# A nanobody against carbon monoxide dehydrogenase subunit G

The target is carbon monoxide dehydrogenase subunit G from Micrococcaceae.

Target sequence: MPVVEESVVIPRPPQEVFDLLSNFDNVAVYDSSVTSSEQVGEGPTKVGTRGRGTSKVMGRHFDWTVEVTEFDPPRRMVSRSVEGKLDFTLTFTLEPADGGTRVTQRIDAASGLGGIFGKLADPLVERAQGRTVRANLETLAEWMAEHPQP

Starting nanobody, numbered sequentially along the chain: QVQLVESGGGPVEAGGSLRLSCAASGRTFSVLFFAWFRQAPGKEREFLSVLLWSTGSSSIADSVKGRFTMSRDPAKITVYLQMNGLKPEDTAVYYCAATDLDDFLYLGIEEAYSDWGQGTQVTVSS

The predicted pose of the binder on its target:
């Protein structure tokens, strides 16, 4: 099972939503924990493109670097953590839906911690993590409503 | 602040067992997770296990799964690491850590933890 998976419907075409999500410069726009984010290097996003950034969670700073491992616009992008001690895989999946695009964000812990949340079996902890991912997706939707031409 | 004191380390022969204890005191009401880490000479600190204090549910890193288990005694505000089938490569300083961080993505890295014990040495002879 995935560690966390949440969805939102955004009333915009899939290509527009995908273009925003696939640019690593934009992560801080919708992820409230991200204080900086950027693409490493130049050019359009593709398999092998890296993004880097910093997240702040409850006063602690965490640097991350990810690398795109699957890139299928406008339907799917997969990134995995590289460099450092974080070990996760992040998936965006976009489907046509009534009124726009269903965006699903999935976060898997890929190594030794991958089973920790599935094995903790605490619905309150799982709901809290899911609410954070859902809140980020709702922020994305609100931002796109305020910026009709990305 | 949470004070953490590890005990139960020492020399042990290969194949043997040890149980480490970590007694917590101070502002323990804020702790959401306790964890065990270890650091062998010349290596980075390695995550071993984490326990959700409110339920006692725990998870063990794959590298020691099947040999190590984590548990708690809520009356003593103490967590334990039971180590079985010890090998010379388990020789390290073992650390207890605590955090109020509620983001599971980071629980396997030392930067997530705000309070640390001073460590207890485990030495496994061949």
């Amino acid at each position: 099972m995935p560690v966390v998976e949440e969805s939102v419907v955004i009333p915009r075409p899939p290509q527009e939503v995908f273009d925003l999500l696939s640019n690593f410069d934009n992560v801080a726009v919708y992820d409230s924990s991200v204080t900086s984010s950027e693409q490493v290097g130049e050019g359009p996003t593709k398999v092998g493109t890296r993004g880097r950034g910093t997240s702040k969670v409850m006063g602690r700073h965490f640097d991350w670097t990810v690398e795109v491992t699957e890139f299928d616009p406008p339907r799917r992008m997969v990134s995995r953590s590289v460099e450092g001690k974080l070990d996760f895989t992040l998936t965006f999946t976009l489907e046509p839906a009534d009124g726009g695009t269903r965006v699903t964000q999935r976060i898997d812990a890929a190594s030794g911690l991958g089973g920790i949340f599935g094995k903790l079996a605490d619905p309150l902890v799982e709901r809290a993590q899911g609410r954070t991912v859902r809140a980020n997706l709702e922020t994305l939707a609100e931002w796109m409503a305020e910026h009709p031409q990305p | 602040q949470v004070q953490l004191v590890e005990s139960g380390g020492g020399p042990v022969e290969a194949g043997g067992s040890l149980r480490l204890s970590c007694a917590a005191s101070g502002r323990t009401f804020s702790v959401l997770f306790f964890a065990w880490f270890r650091q062998a000479p010349g290596k980075e600190r390695e995550f071993l296990s984490v326990l959700l204090w409110s339920t006692g549910s725990s998870s063990i890193a794959d590298s020691v799964k099947g040999r190590f288990t984590m548990s708690r005694d809520p009356a003593k505000i103490t967590v334990y690491l039971q180590m079985n089938g010890l090998k010379p490569e388990d020789t390290a300083v073992y650390y207890c850590a605590a955090t109020d961080l509620d983001d599971f993505l980071y629980l396997g890295i030392e930067e997530a933890y705000s309070d640390w014990g001073q460590g207890t040495q485990v030495t496994v002879s061949s």

Every structure and binding outcome here is computed, and none is measured.

## 1. Binder positions 52, 100 and 108

Combining L52→S, D100→P and G108→S yields a binder predicted to grip the target more firmly than the starting sequence. In CDR2, leucine 52 lies against target D122 and V125, whereas serine offers D122 a hydrogen bond, plausibly a better match for a carboxylate. In CDR3, proline 100 trades a salt bridge with target R60 for nonpolar contact with M58. Position 108 stays peripheral. The pose also shifts, bringing binder F33 against target D122 and V125, so credit cannot be divided. This mutant becomes the parent sequence, on which further mutations are made.

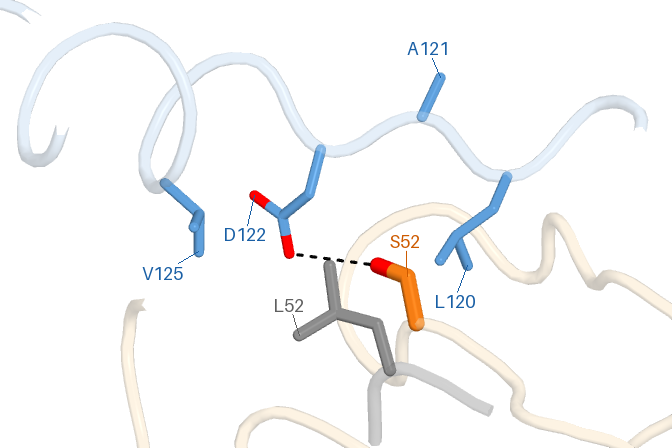
L52→S beside target L120, A121, D122 and V125, with the old side chain gray, the new one orange and target residues blue. Throughout, dashed lines are the polar contacts of just the one model drawn; the text follows the consensus of the predictions, so the two can differ.

## 2. Binder positions 33, 100, 104 and 106

Within the binder, F33→E, P100→D, F104→L and Y106→I greatly decrease predicted affinity. The mutant cannot be placed reliably. In the parent sequence, F33 and F104 both cover target L120, D122 and V125, while Y106 meets target V57, F62 and L86. Removing these rings and introducing an acid near D122 could both be costly. The parent sequence stands.

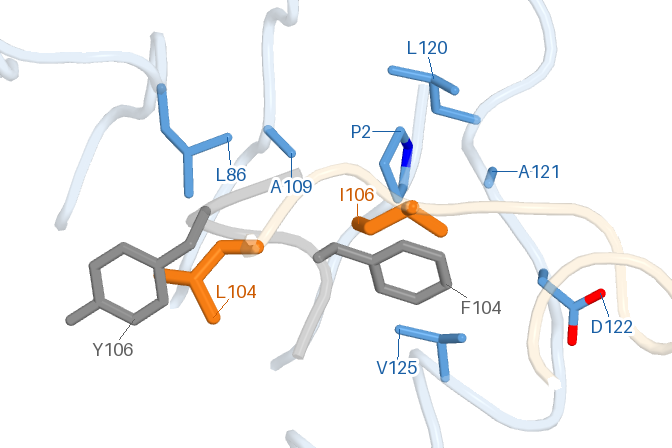
F104→L and Y106→I with target P2, L86, A109, L120, D122 and V125.

## 3. Binder positions 58, 101, 103 and 108

S58→A, L101→I, D103→N and S108→G versus the parent sequence: stronger, by prediction. Isoleucine 101 keeps target M58 but loses V57, and asparagine 103 preserves the hydrogen bond to target Q129 without a charge. Positions 58 and 108 only graze the surface. Binder E111 replaces E44 in a salt bridge to target K85. These modest exchanges do not clearly explain the gain. All four mutations are carried forward.

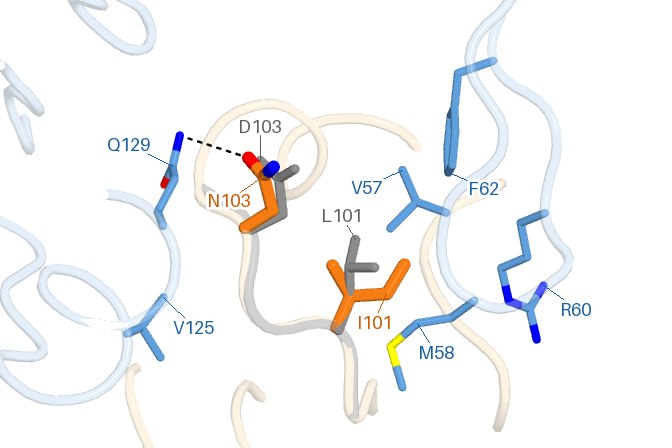
L101→I and D103→N with target V57, M58, R60, F62, V125 and Q129.

## 4. Binder positions 50, 59 and 110

The mutant with V50→M, S59→T and E110→D, modelled against the target, shows a loss in affinity. Methionine 50 and threonine 59 both reach target I116, and aspartate 110 retains the salt bridge to K85. However, position 59 exchanges hydrogen bonds to the target backbone at L113 and L120 for bonding at I116. Binder F33 also loses target D122, and F104 loses target L120, which may outweigh the additions. The mutations are dropped.

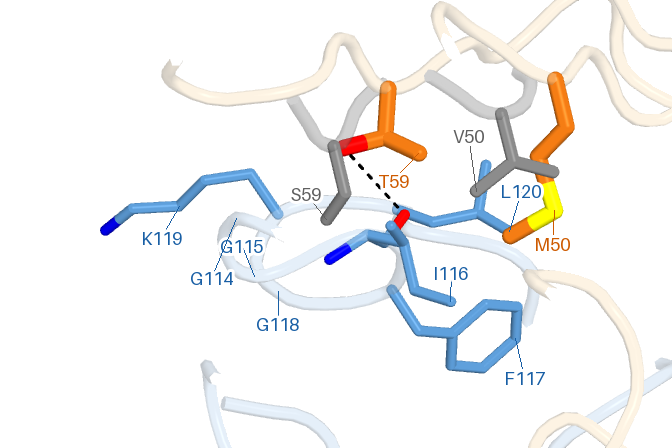
S59→T and V50→M along the target loop from G114 to L120.

## 5. Binder positions 52 and 58

S52→D with A58→L yields a binder expected to grip far less firmly than the parent sequence. The hydrogen bond from position 52 to target D122 disappears, and binder F33 leaves target L120, D122 and V125. Leucine 58 makes only glancing contact. Repulsion between the aspartates is a likely cause, though it is not tested alone. Neither mutation is kept.

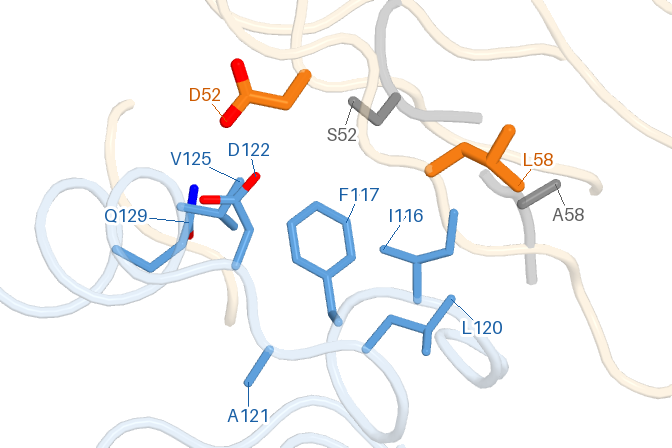
S52→D and A58→L with target I116, F117, L120, D122 and V125.

## 6. Binder positions 57, 58, 104 and 112

Together, S57→L, A58→L, F104→T and A112→F sharply decrease the binder's computed affinity. No dependable complex emerges, leaving only the old contacts as evidence. Leucine lacks the hydroxyl with which serine 57 can bond to the backbone of target A121. Threonine is probably too small to replace F104 across target P2, L120, D122, V125 and E126. The parent sequence is retained.

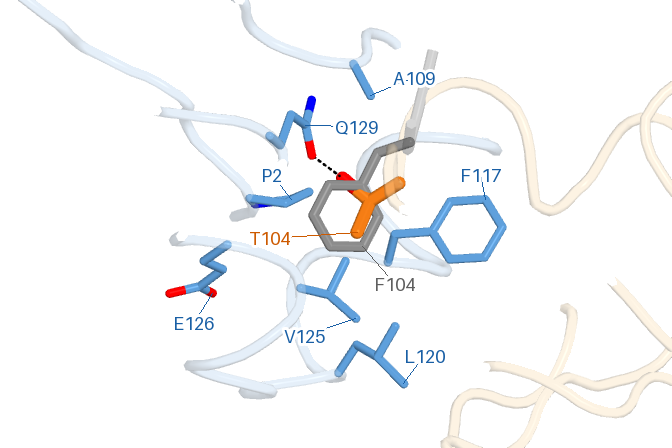
F104→T with target P2, A109, F117, L120, V125, E126 and Q129.

## 7. Binder positions 52, 57 and 104

S52→A, S57→N and F104→N versus the parent sequence: weaker in the prediction. The serines' hydrogen bonds to target D122 and A121 are lost. Asparagine 104 keeps the backbone hydrogen bond to target Q129 and touches F117, but gives up the ring's broad footprint. The backbone link alone appears unable to make up for these losses, and the mutant is set aside.

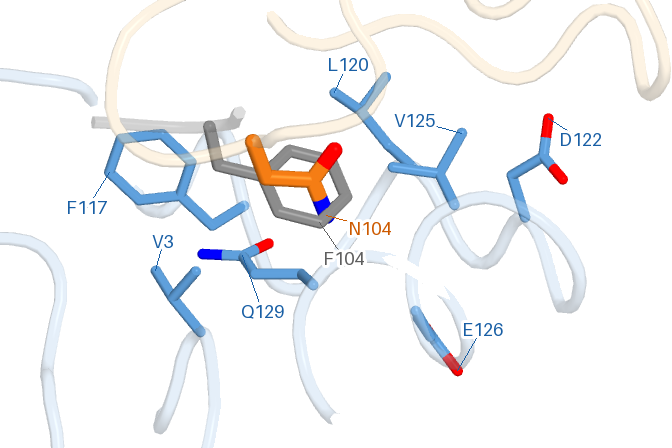
F104→N with target V3, F117, L120, D122, V125, E126 and Q129.

## 8. Binder positions 32, 52, 102 and 105

The mutant carrying L32→Q, S52→K, D102→M and L105→I shows a predicted loss in affinity. Lysine 52 forms a salt bridge with target D122, methionine 102 spreads over target L124, V125 and A128, and position 32 remains marginal. Against this, isoleucine 105 keeps target I107 but loses F88 and A109, and binder T55 and S57 lose their hydrogen bonds to target A121. Shape may matter more here than an added charge pair. The parent sequence is unchanged.

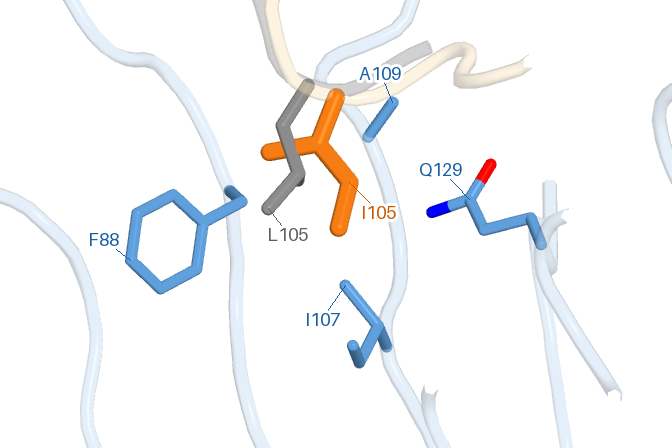
L105→I with target F88, I107, A109 and Q129.

## 9. Binder positions 100, 106, 112 and 114

P100→F, Y106→M, A112→F and S114→I yield a binder modelled to hold the target less firmly than the parent sequence. Phenylalanine 100 still meets target M58, which isoleucine 114 merely brushes. Phenylalanine 112 adds target V57 and R60, but methionine 106 loses V57, and binder I109 parts from target F62. The extra bulk seems to redistribute contact without improving the fit. None of these mutations is retained.

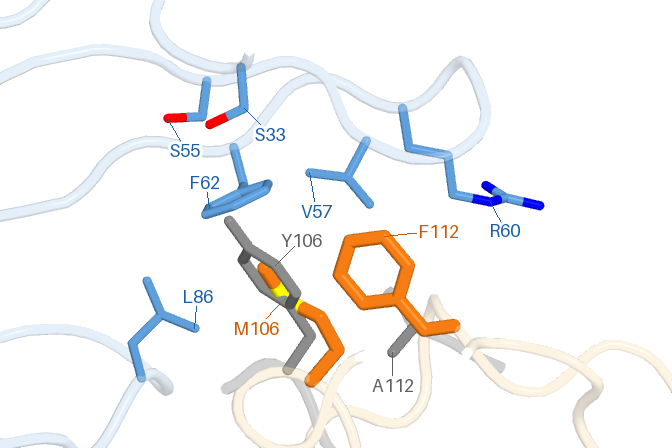
Y106→M and A112→F with target S33, S55, V57, R60, F62 and L86.

## 10. Binder positions 33, 52, 57 and 102

Within the binder, F33→Y, S52→N, S57→L and D102→F lower predicted affinity steeply. Tyrosine 33 keeps target L120 but loses D122 and V125. Asparagine 52 bonds to the target's L120 backbone instead of D122, leucine 57 forfeits the bond to A121, and phenylalanine 102 moves from V125 to A128 and Q129. Disruption around target D122 is a reasonable explanation. The parent sequence stays.

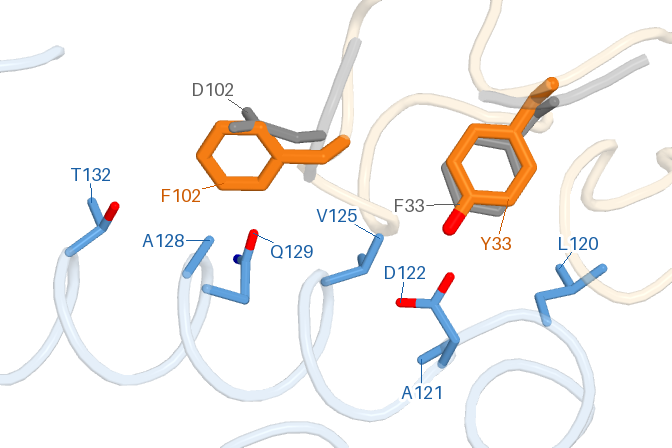
D102→F and F33→Y with target L120, D122, V125, A128 and Q129.

## 11. Binder positions 59 and 108

S59→V and G108→L versus the parent sequence: stronger, as computed. Valine 59 gives up serine's hydrogen bonds and nestles against target I116, G118, K119 and L120. Leucine 108 reaches target M1 and I116, where glycine offered almost no contact. Binder framework residues I60 and D62 now form backbone-to-backbone hydrogen bonds with target F117 and G115, respectively. The nonpolar side chains may seat this loop for backbone pairing, although their contributions are not separated. Both join the parent sequence.

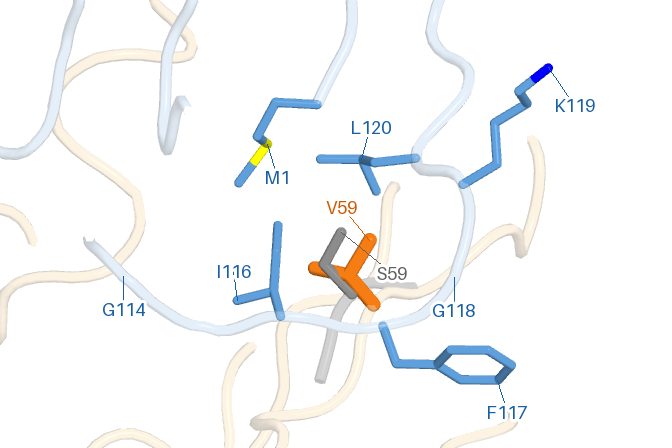
S59→V with target M1, G114, I116, F117, G118, K119 and L120.

## 12. Binder positions 104, 109 and 112

The mutant bearing F104→Y, I109→R and A112→W suffers a large loss in predicted affinity. Its placement is uncertain. In the parent sequence, I109 rests on target F62, K85 and L86, so arginine would bring positive charge beside a lysine. A hydroxyl at 104 and a bulky ring at 112 might also crowd the interface. The mutations are discarded.

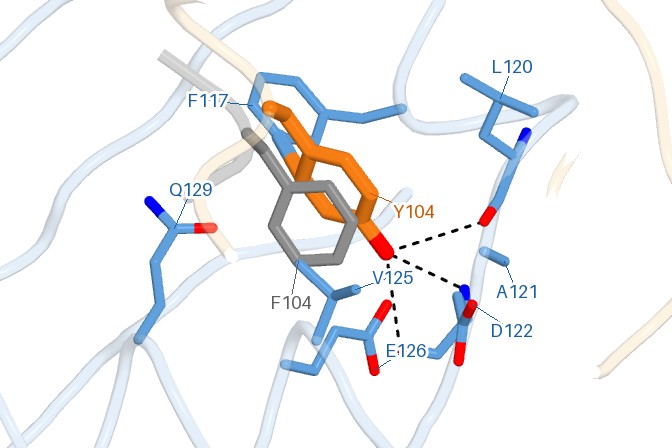
F104→Y with target F117, L120, A121, D122, V125, E126 and Q129.

## 13. Binder positions 101 and 109

I101→T with I109→E yields a binder predicted to grip much less firmly than the parent sequence. No trustworthy pose is found. By this stage I101 contacts both target V57 and M58, and each mutation makes a hydrophobic contact point more polar. Glutamate could in principle pair with target K85, but the poor results with either charge at 109 suggest that nonpolar contact matters more. Both isoleucines stay.

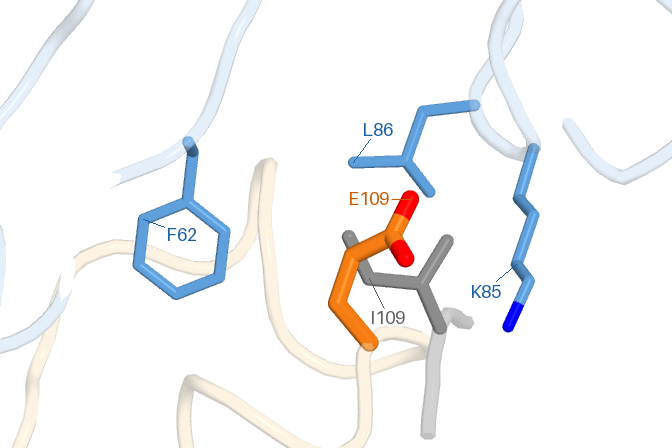
I109→E with target F62, K85 and L86.

## 14. Binder positions 52, 102, 104 and 113

The mutations S52→A, D102→I, F104→V and Y113→R greatly reduce the binder's expected affinity. The new contacts cannot be assigned with confidence. Alanine 52 cannot donate serine's hydrogen bond to target D122, and valine is unlikely to span the F104 site, which now includes target M1 and V4. The parent's D102 and Y113 have less contact to lose. The parent sequence is kept.

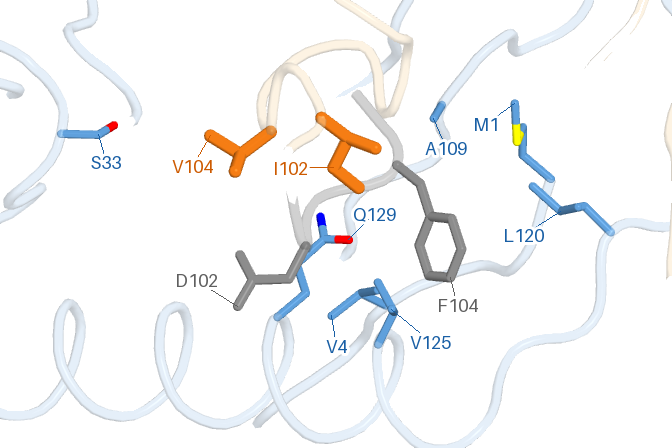
F104→V and D102→I, laid onto the parent's pose, with target M1, V4, S33, A109, L120, V125 and Q129.

## 15. Binder positions 101, 102 and 106

I101→W, D102→P and Y106→I versus the parent sequence: far weaker, by prediction. Tryptophan 101 extends to target R60 and F62, and proline 102 adds A128, yet positions 101 and 106 both lose target V57. Binder P100 also leaves target M58. A large ring beside a new proline may distort CDR3, though the contacts only partly explain so large a drop. The mutant is not pursued.

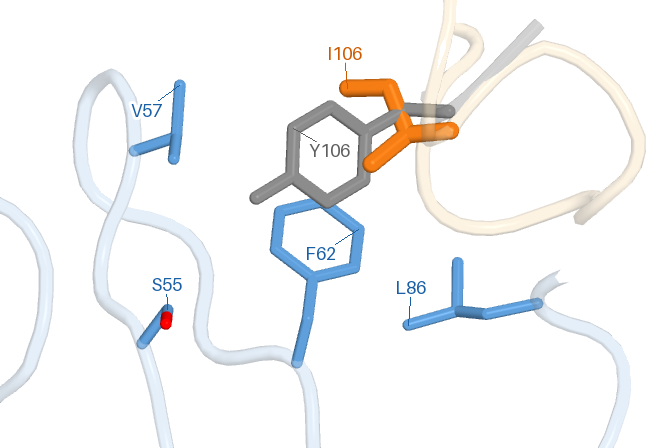
Y106→I with target S55, V57, F62 and L86.

## 16. Binder positions 33 and 111

The mutant with F33→S and E111→D, modelled against the target, shows a large loss in affinity. Aspartate 111 keeps the backbone hydrogen bond to target R60 and the salt bridge to K85, though it lies less closely against that lysine. Serine 33 makes no lasting contact, and binder S52 and S54 both lose their hydrogen bonds to target D122. This suggests that F33 supports the neighbouring polar contacts, although its effect is not isolated. Neither mutation is adopted.

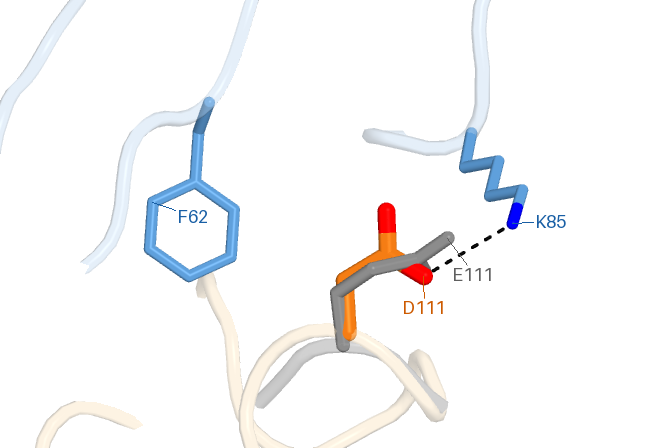
E111→D with target F62 and K85.

## What the target asks of a binder

The best design is mutant 11, predicted to bind far more strongly than the start. It carries L52→S, S58→A, S59→V, D100→P, L101→I, D103→N and G108→L.

Final sequence: QVQLVESGGGPVEAGGSLRLSCAASGRTFSVLFFAWFRQAPGKEREFLSVLSWSTGSAVIADSVKGRFTMSRDPAKITVYLQMNGLKPEDTAVYYCAATPIDNFLYLLIEEAYSDWGQGTQVTVSS

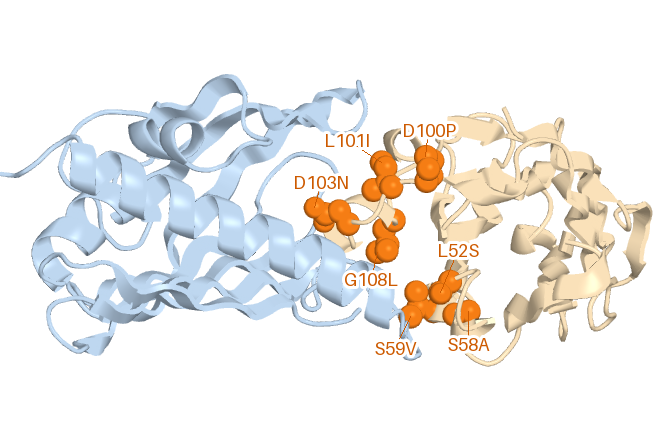
The final complex, with the target pale blue, the binder pale orange and side chains that differ from the start as orange spheres.

Because every mutant combines changes, preferences at single positions remain inferences. The predictions favor phenylalanine at binder positions 33 and 104, covering target L120, D122 and V125. Beside them, they favor small hydroxyl side chains: binder S52 and S54 bond to target D122, and binder T55 and S57 to the A121 backbone. Nonpolar V59 and L108 suit the target loop around I116, which pairs with the binder's framework backbone.

Along CDR3, the favored pattern places P100 and I101 at target M58, L105 at target F88, and Y106 and I109 at target F62 and L86. Binder N103 bonds to target Q129, while acidic E110 and E111 pair with target K85. The predictions disfavor combinations that replace the rings at 33, 104 or 106, put charge at 52 or 109, or add bulk at 112, even where new contacts appear in exchange.